# A minibinder against a stress-response A/B barrel protein

The target was a stress-response A/B barrel domain-containing protein from Gammaproteobacteria incertae sedis.

Target sequence: MIRHIVMWGLKGDGTEGSPEQSAREMKRQLEQLPGRIPEILELKVGIADPDSESNVDIVLETSFDDWAALERYQEHPAHQEVAEYVKKVRVSRHVIDYVS

Starting binder: SEAEEVARALREFAREHGGSFEEPPPLPEDADDPDAYYTLRIERRGGVYRIEARPRDGEPIARLDAPVSEEEALRFARYIRRNILGDDI

All structures and changes in binding described here were computed, not measured.

## The binder's second helix

The first mutant was R82->Q, at a second-helix arginine that lay against target V95. Predicted binding was stronger than for the starting design, making this the incumbent. Glutamine kept the V95 contact and added a hydrogen bond to target D97, so its shorter, neutral side chain probably fitted this strand better.

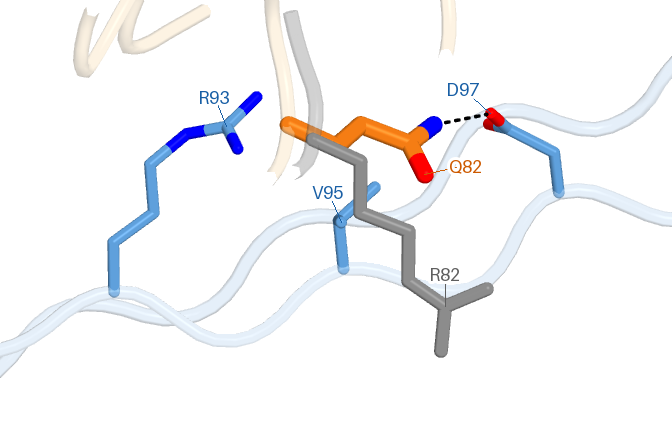
R82->Q beside target R93, V95 and D97, with the old side chain gray, the new one orange and target residues blue. Each close-up shows one of several predicted models, with close polar atoms joined by dashes; only those that persist from model to model count as bonds in the text.

Next door, R81->K replaced an arginine that formed a salt bridge with target E71 and rested on Q74. Per the model, this severely impaired recognition, leaving no reliable pose. Positive charge alone was apparently insufficient: lysine lacks arginine's reach and flat, hydrogen-bonding guanidinium group.

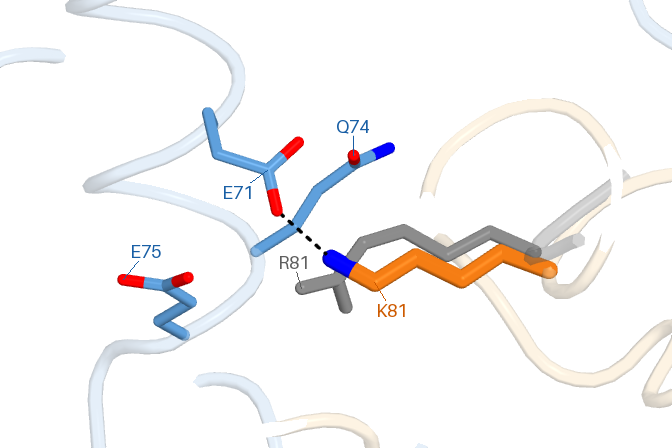
R81->K near target E71, Q74 and E75.

R81->V put a small, branched hydrophobe in place of that bridge to target E71. Predicted binding fell far below the incumbent's, and the complex was not convincingly placed. Valine has neither the length nor the charge for the bridge.

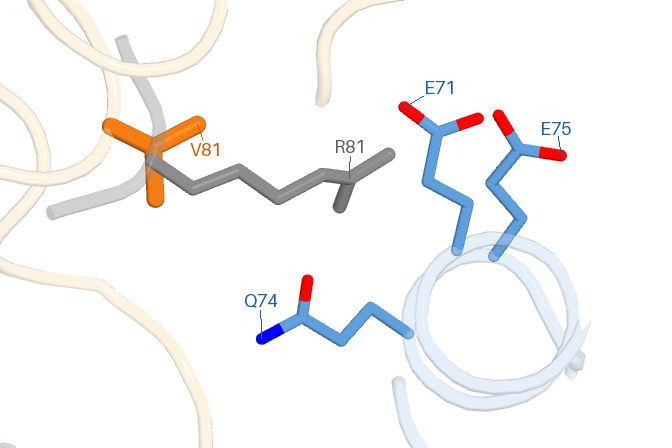
R81->V near target E71, Q74 and E75.

E2->K + I42->K + R81->Y changed the same arginine, a first-helix glutamate paired with target K87, and a second-strand isoleucine that touched target E71 and hydrogen-bonded through its backbone to E75. With these in place, modelled engagement was far worse than the incumbent's. No dependable pose emerged to separate their effects.

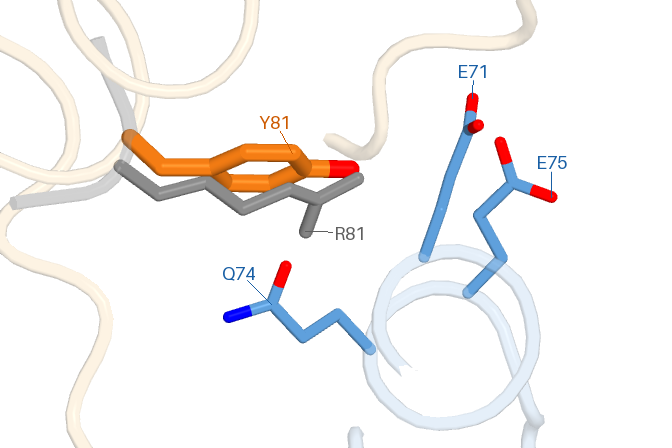
R81->Y near target E71, Q74 and E75.

P34->D + R81->H + D87->R combined another replacement of the arginine with edits at two loop residues: P34 grazed target K87, and D87 made a backbone hydrogen bond to target R93. I would sum up the prediction as much worse, with no trustworthy pose. The lost bridge or an arginine near target K87, R90 and R93 could each have contributed.

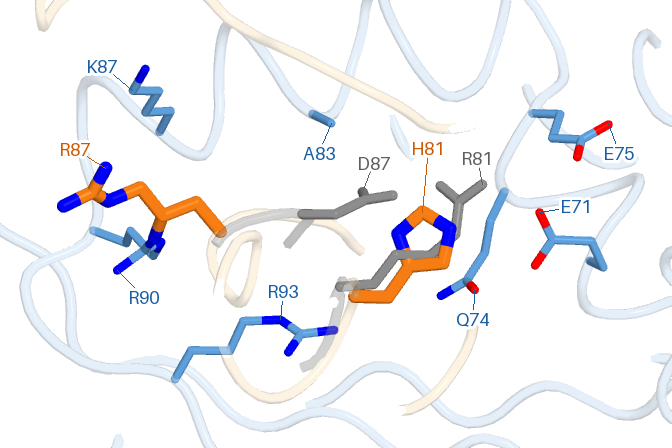
D87->R and R81->H with target E71, Q74, K87, R90 and R93.

## The C-terminal tail and the supporting contacts

In L40->I + R56->K + I89->F, the second strand's L40 had only brushed target E75, while loop residue R56 had formed a salt bridge with target E84. The terminal I89 had nestled among target W8, L30, H79, V82 and V86, its backbone hydrogen-bonded to H4, Q74 and H79. Computed binding was far weaker than the incumbent's, with no settled pose. Phenylalanine may have crowded the pocket, but it was not tested alone.

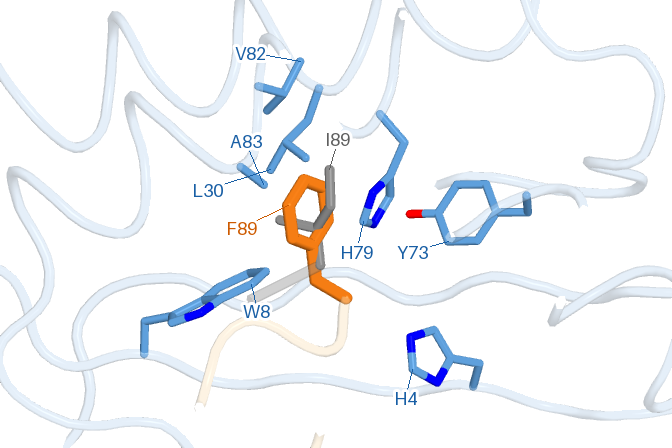
I89->F among target H4, W8, L30, H79 and V82.

R41->I + L74->V + I89->V shortened that terminal residue, along with a second-helix leucine lying on target W67, A68 and E71; the strand residue R41 had scarcely reached target E75. The model predicted badly impaired recognition and could not place the binder reliably. Trimming both hydrophobic contacts plausibly cost packing, though no single edit could be blamed.

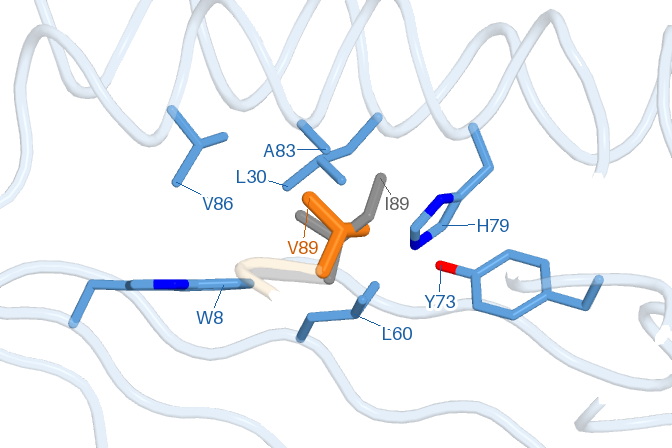
I89->V among target W8, L30, H79 and V86.

D88->F replaced a tail aspartate that paired with target R90, touched V86 and R93, and made backbone hydrogen bonds to W8 and R93. Predicted binding was sharply down against the incumbent, without a credible pose. A small acid probably suited these arginine-rich surroundings better than a bulky, uncharged ring.

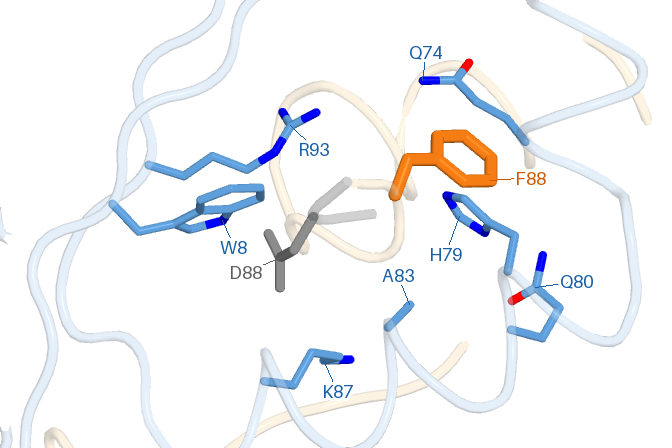
D88->F near target W8, K87 and R93.

## The face against the target's helices

R81->Y then came alone, at the arginine contacting target E71 and Q74. The target was engaged worse than by the incumbent, according to the model. Tyrosine still lay on Q74, but the salt bridge was gone, the likely cost. Binder I42 also lost its backbone bond to target E75, and binder I89 traded its bond to target Q74 for one to Y73.

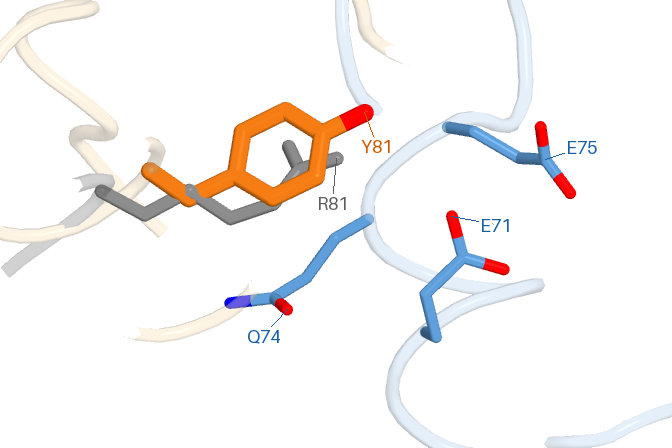
R81->Y near target E71, Q74 and E75.

E2->A + Y37->V + N83->E altered the partner of target K87, a loop tyrosine spread over target Q80, A83 and E84, and a second-helix asparagine with no lasting contact. In a word, the prediction was worse. The K87 salt bridge vanished, valine reached only E84, and the new glutamate found no partner. Either loss may have mattered, despite a new backbone bond from binder P34 to target K87.

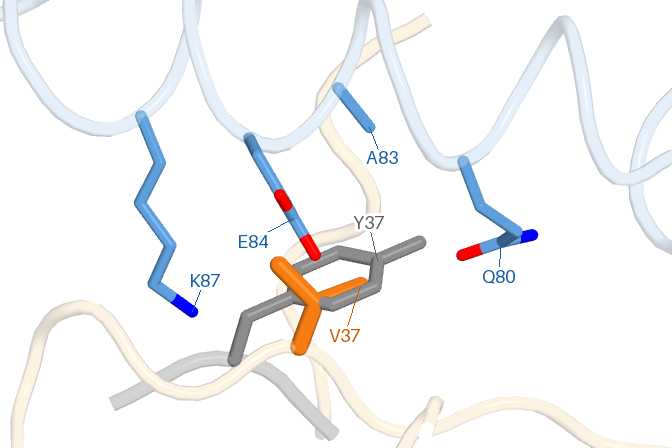
Y37->V beside target Q80, A83, E84 and K87.

P25->E + I42->L + G86->Q changed a loop proline without steady target contact, the strand isoleucine against target E71 and E75, and a tail glycine skimming target K87 and R90. Predicted binding was higher than the incumbent's, and all three edits were carried forward. Leucine kept isoleucine's contacts, the glutamate stayed unengaged, and glutamine merely brushed target R90 and R93. The contacts did not explain the gain.

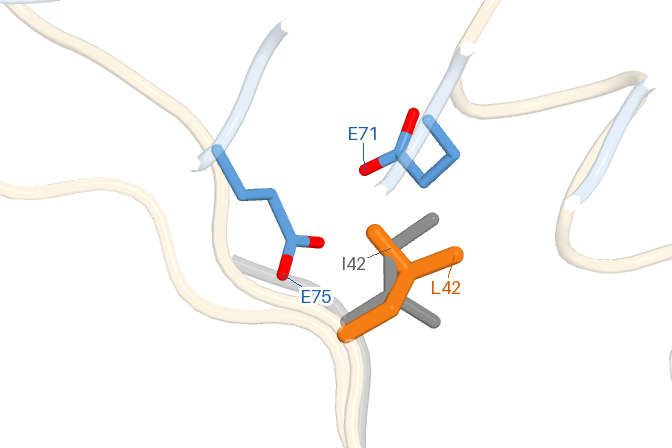
I42->L beside target E71 and E75.

L74->H put a polar ring where leucine had covered target W67, A68 and E71. Per the model, recognition suffered greatly. Histidine touched and hydrogen-bonded to E71 but let go of W67 and A68. Binder L42 lost its backbone bond to target E75, which formed a salt bridge with binder R81 instead. The new polar contacts apparently could not replace the hydrophobic packing.

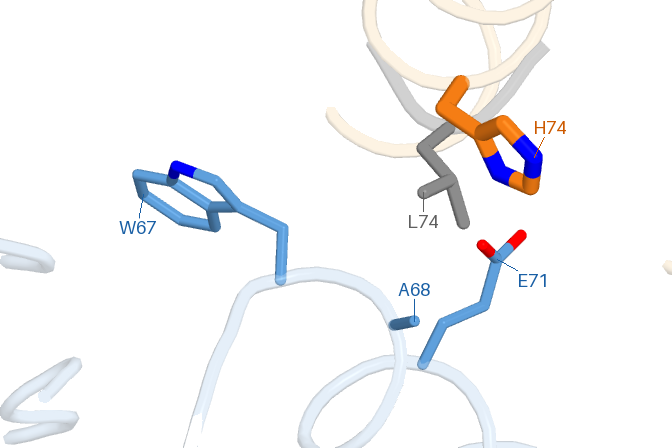
L74->H beside target W67, A68 and E71.

L40->E + L74->A + D88->K changed that same leucine, the strand leucine grazing target E75, and the tail aspartate, which by then only skimmed target W8, A83 and R93. Computed binding was far down against the incumbent, with no reliable pose. Lost packing or like charges meeting at either other site could have been responsible.

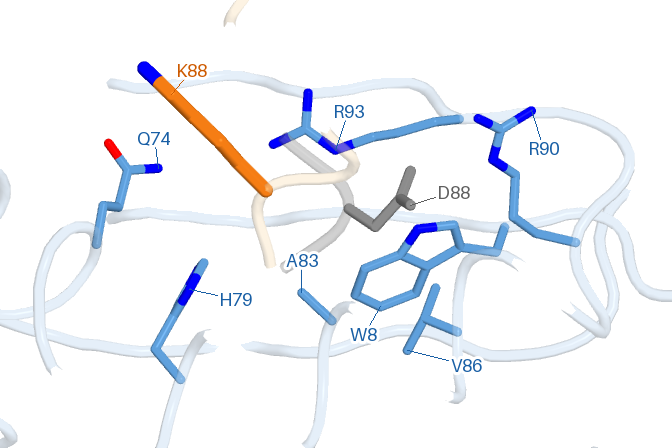
D88->K near target W8, R90 and R93.

## The terminal pocket, third strand and second helix

I89->H replaced the isoleucine held by target W8, L30, H79, V82, A83 and V86, with backbone bonds to H4 and H79. With histidine there, predicted engagement was worse than the incumbent's. It kept those bonds and gained others to target Y73 and R90, but no longer touched L30 or V82. The pocket seemed to prefer an aliphatic side chain reaching its hydrophobic lining.

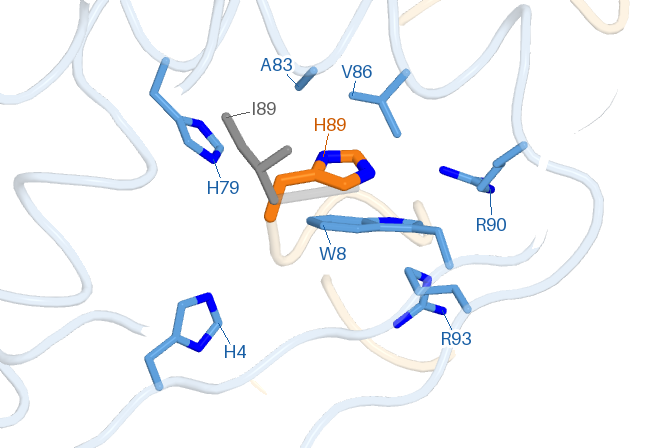
I89->H among target H4, W8, H79, V86 and R90.

A53->L enlarged a third-strand residue that had no steady contact with the target. My word for the predicted result would be better, and this mutant became the incumbent. Leucine made no steady target contact either. It may have improved the binder's own packing, but the contacts offered no explanation.

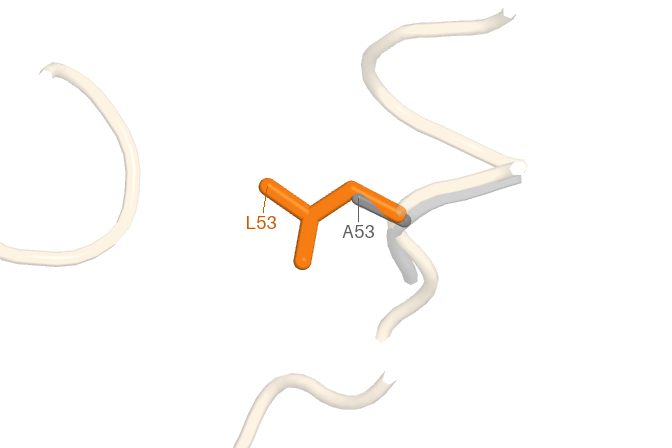
A53->L, with no target residue close enough to draw.

A36->M + R81->K + I89->L changed a loop alanine backbone-bonded to target K87, the terminal isoleucine in its pocket, and the arginine on target E71 and Q74, whose backbone now also bonded to target R93. Predicted binding was far lower than the incumbent's. Methionine only grazed K87 and lysine held no steady contact, whereas leucine still filled the pocket, touching target W8, L30 and V82 among others. Given its earlier result alone, lysine was the likeliest cause.

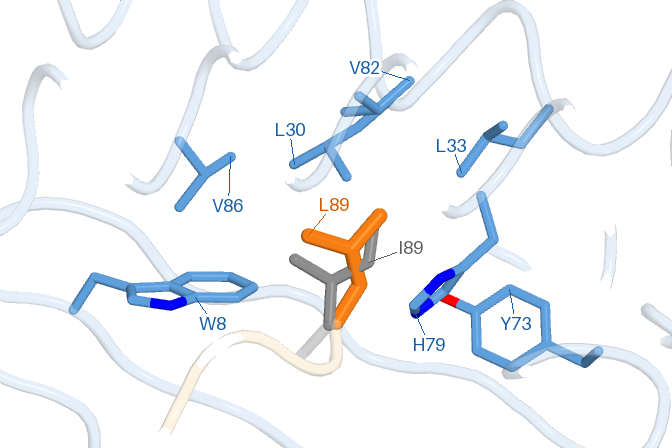
I89->L among target W8, L30, H79, V82 and V86.

R81->Y was tried on this incumbent too, at the arginine linking target E71, Q74 and R93. The model predicted greatly impaired recognition. Tyrosine kept only the Q74 contact. The drop was steeper than for this edit alone earlier, perhaps because the backbone bond to R93 went along with the salt bridge.

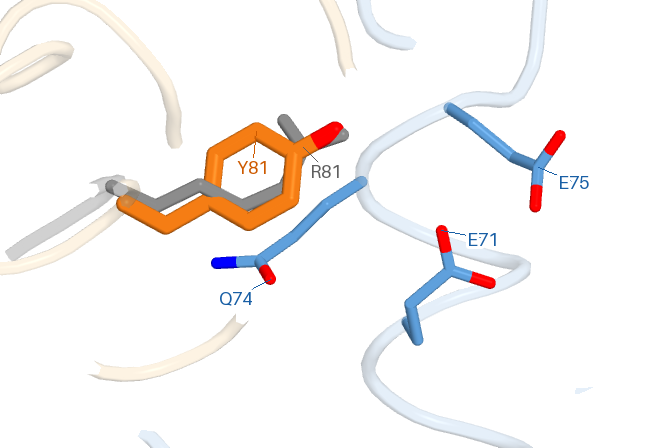
R81->Y near target E71, Q74 and E75.

R81->S put a small hydroxyl side chain in place of the same partner of target E71 and Q74. Predicted binding was far down against the incumbent, and no convincing pose remained. Serine was presumably too short to reach either residue, and it lacked the charge.

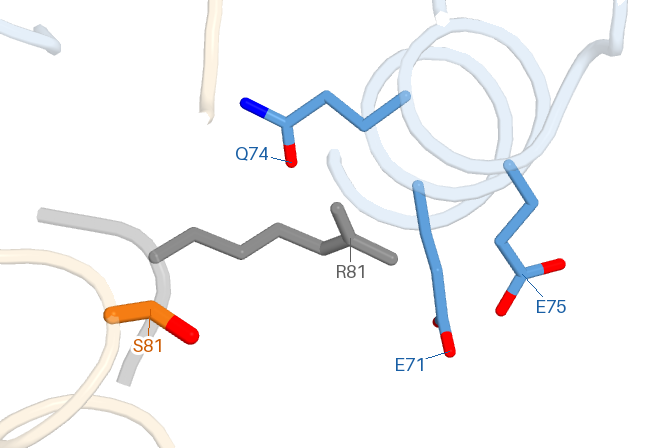
R81->S near target E71, Q74 and E75.

## The whole interface

The best design carried P25->E + I42->L + A53->L + R82->Q + G86->Q. It was predicted to bind far better than the starting design, with a confidently modelled interface.

Final binder: SEAEEVARALREFAREHGGSFEEPEPLPEDADDPDAYYTLRLERRGGVYRIELRPRDGEPIARLDAPVSEEEALRFARYIRQNILQDDI

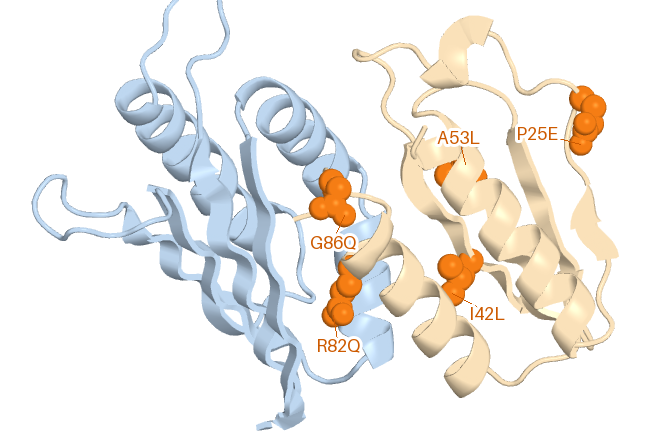
The final complex, with the target pale blue, the binder pale orange and side chains that differ from the start as orange spheres.

The predictions favored, above all, arginine at binder position 81, bridging to target E71 and resting on Q74; even lysine was no substitute. They favored leucine at binder 74 over target W67 and A68, and isoleucine at binder 89 in the pocket around target W8, H79, V82 and V86, its backbone bonded to H4 and H79. Histidine at either site gained hydrogen bonds but lost packing and predicted binding.

Glutamine was preferred to arginine at binder 82, beside target V95 and D97. The tail was best left acidic at 87 and 88, near target K87, R90 and R93, and a bulky ring at 88 was something to avoid. Binder Y37 on target Q80, A83 and E84, R56 paired with target E84, and L42 against target E71 completed the interface, though none was tested alone. With those contacts preserved, the predictions also rewarded a change away from the target, leucine at binder 53.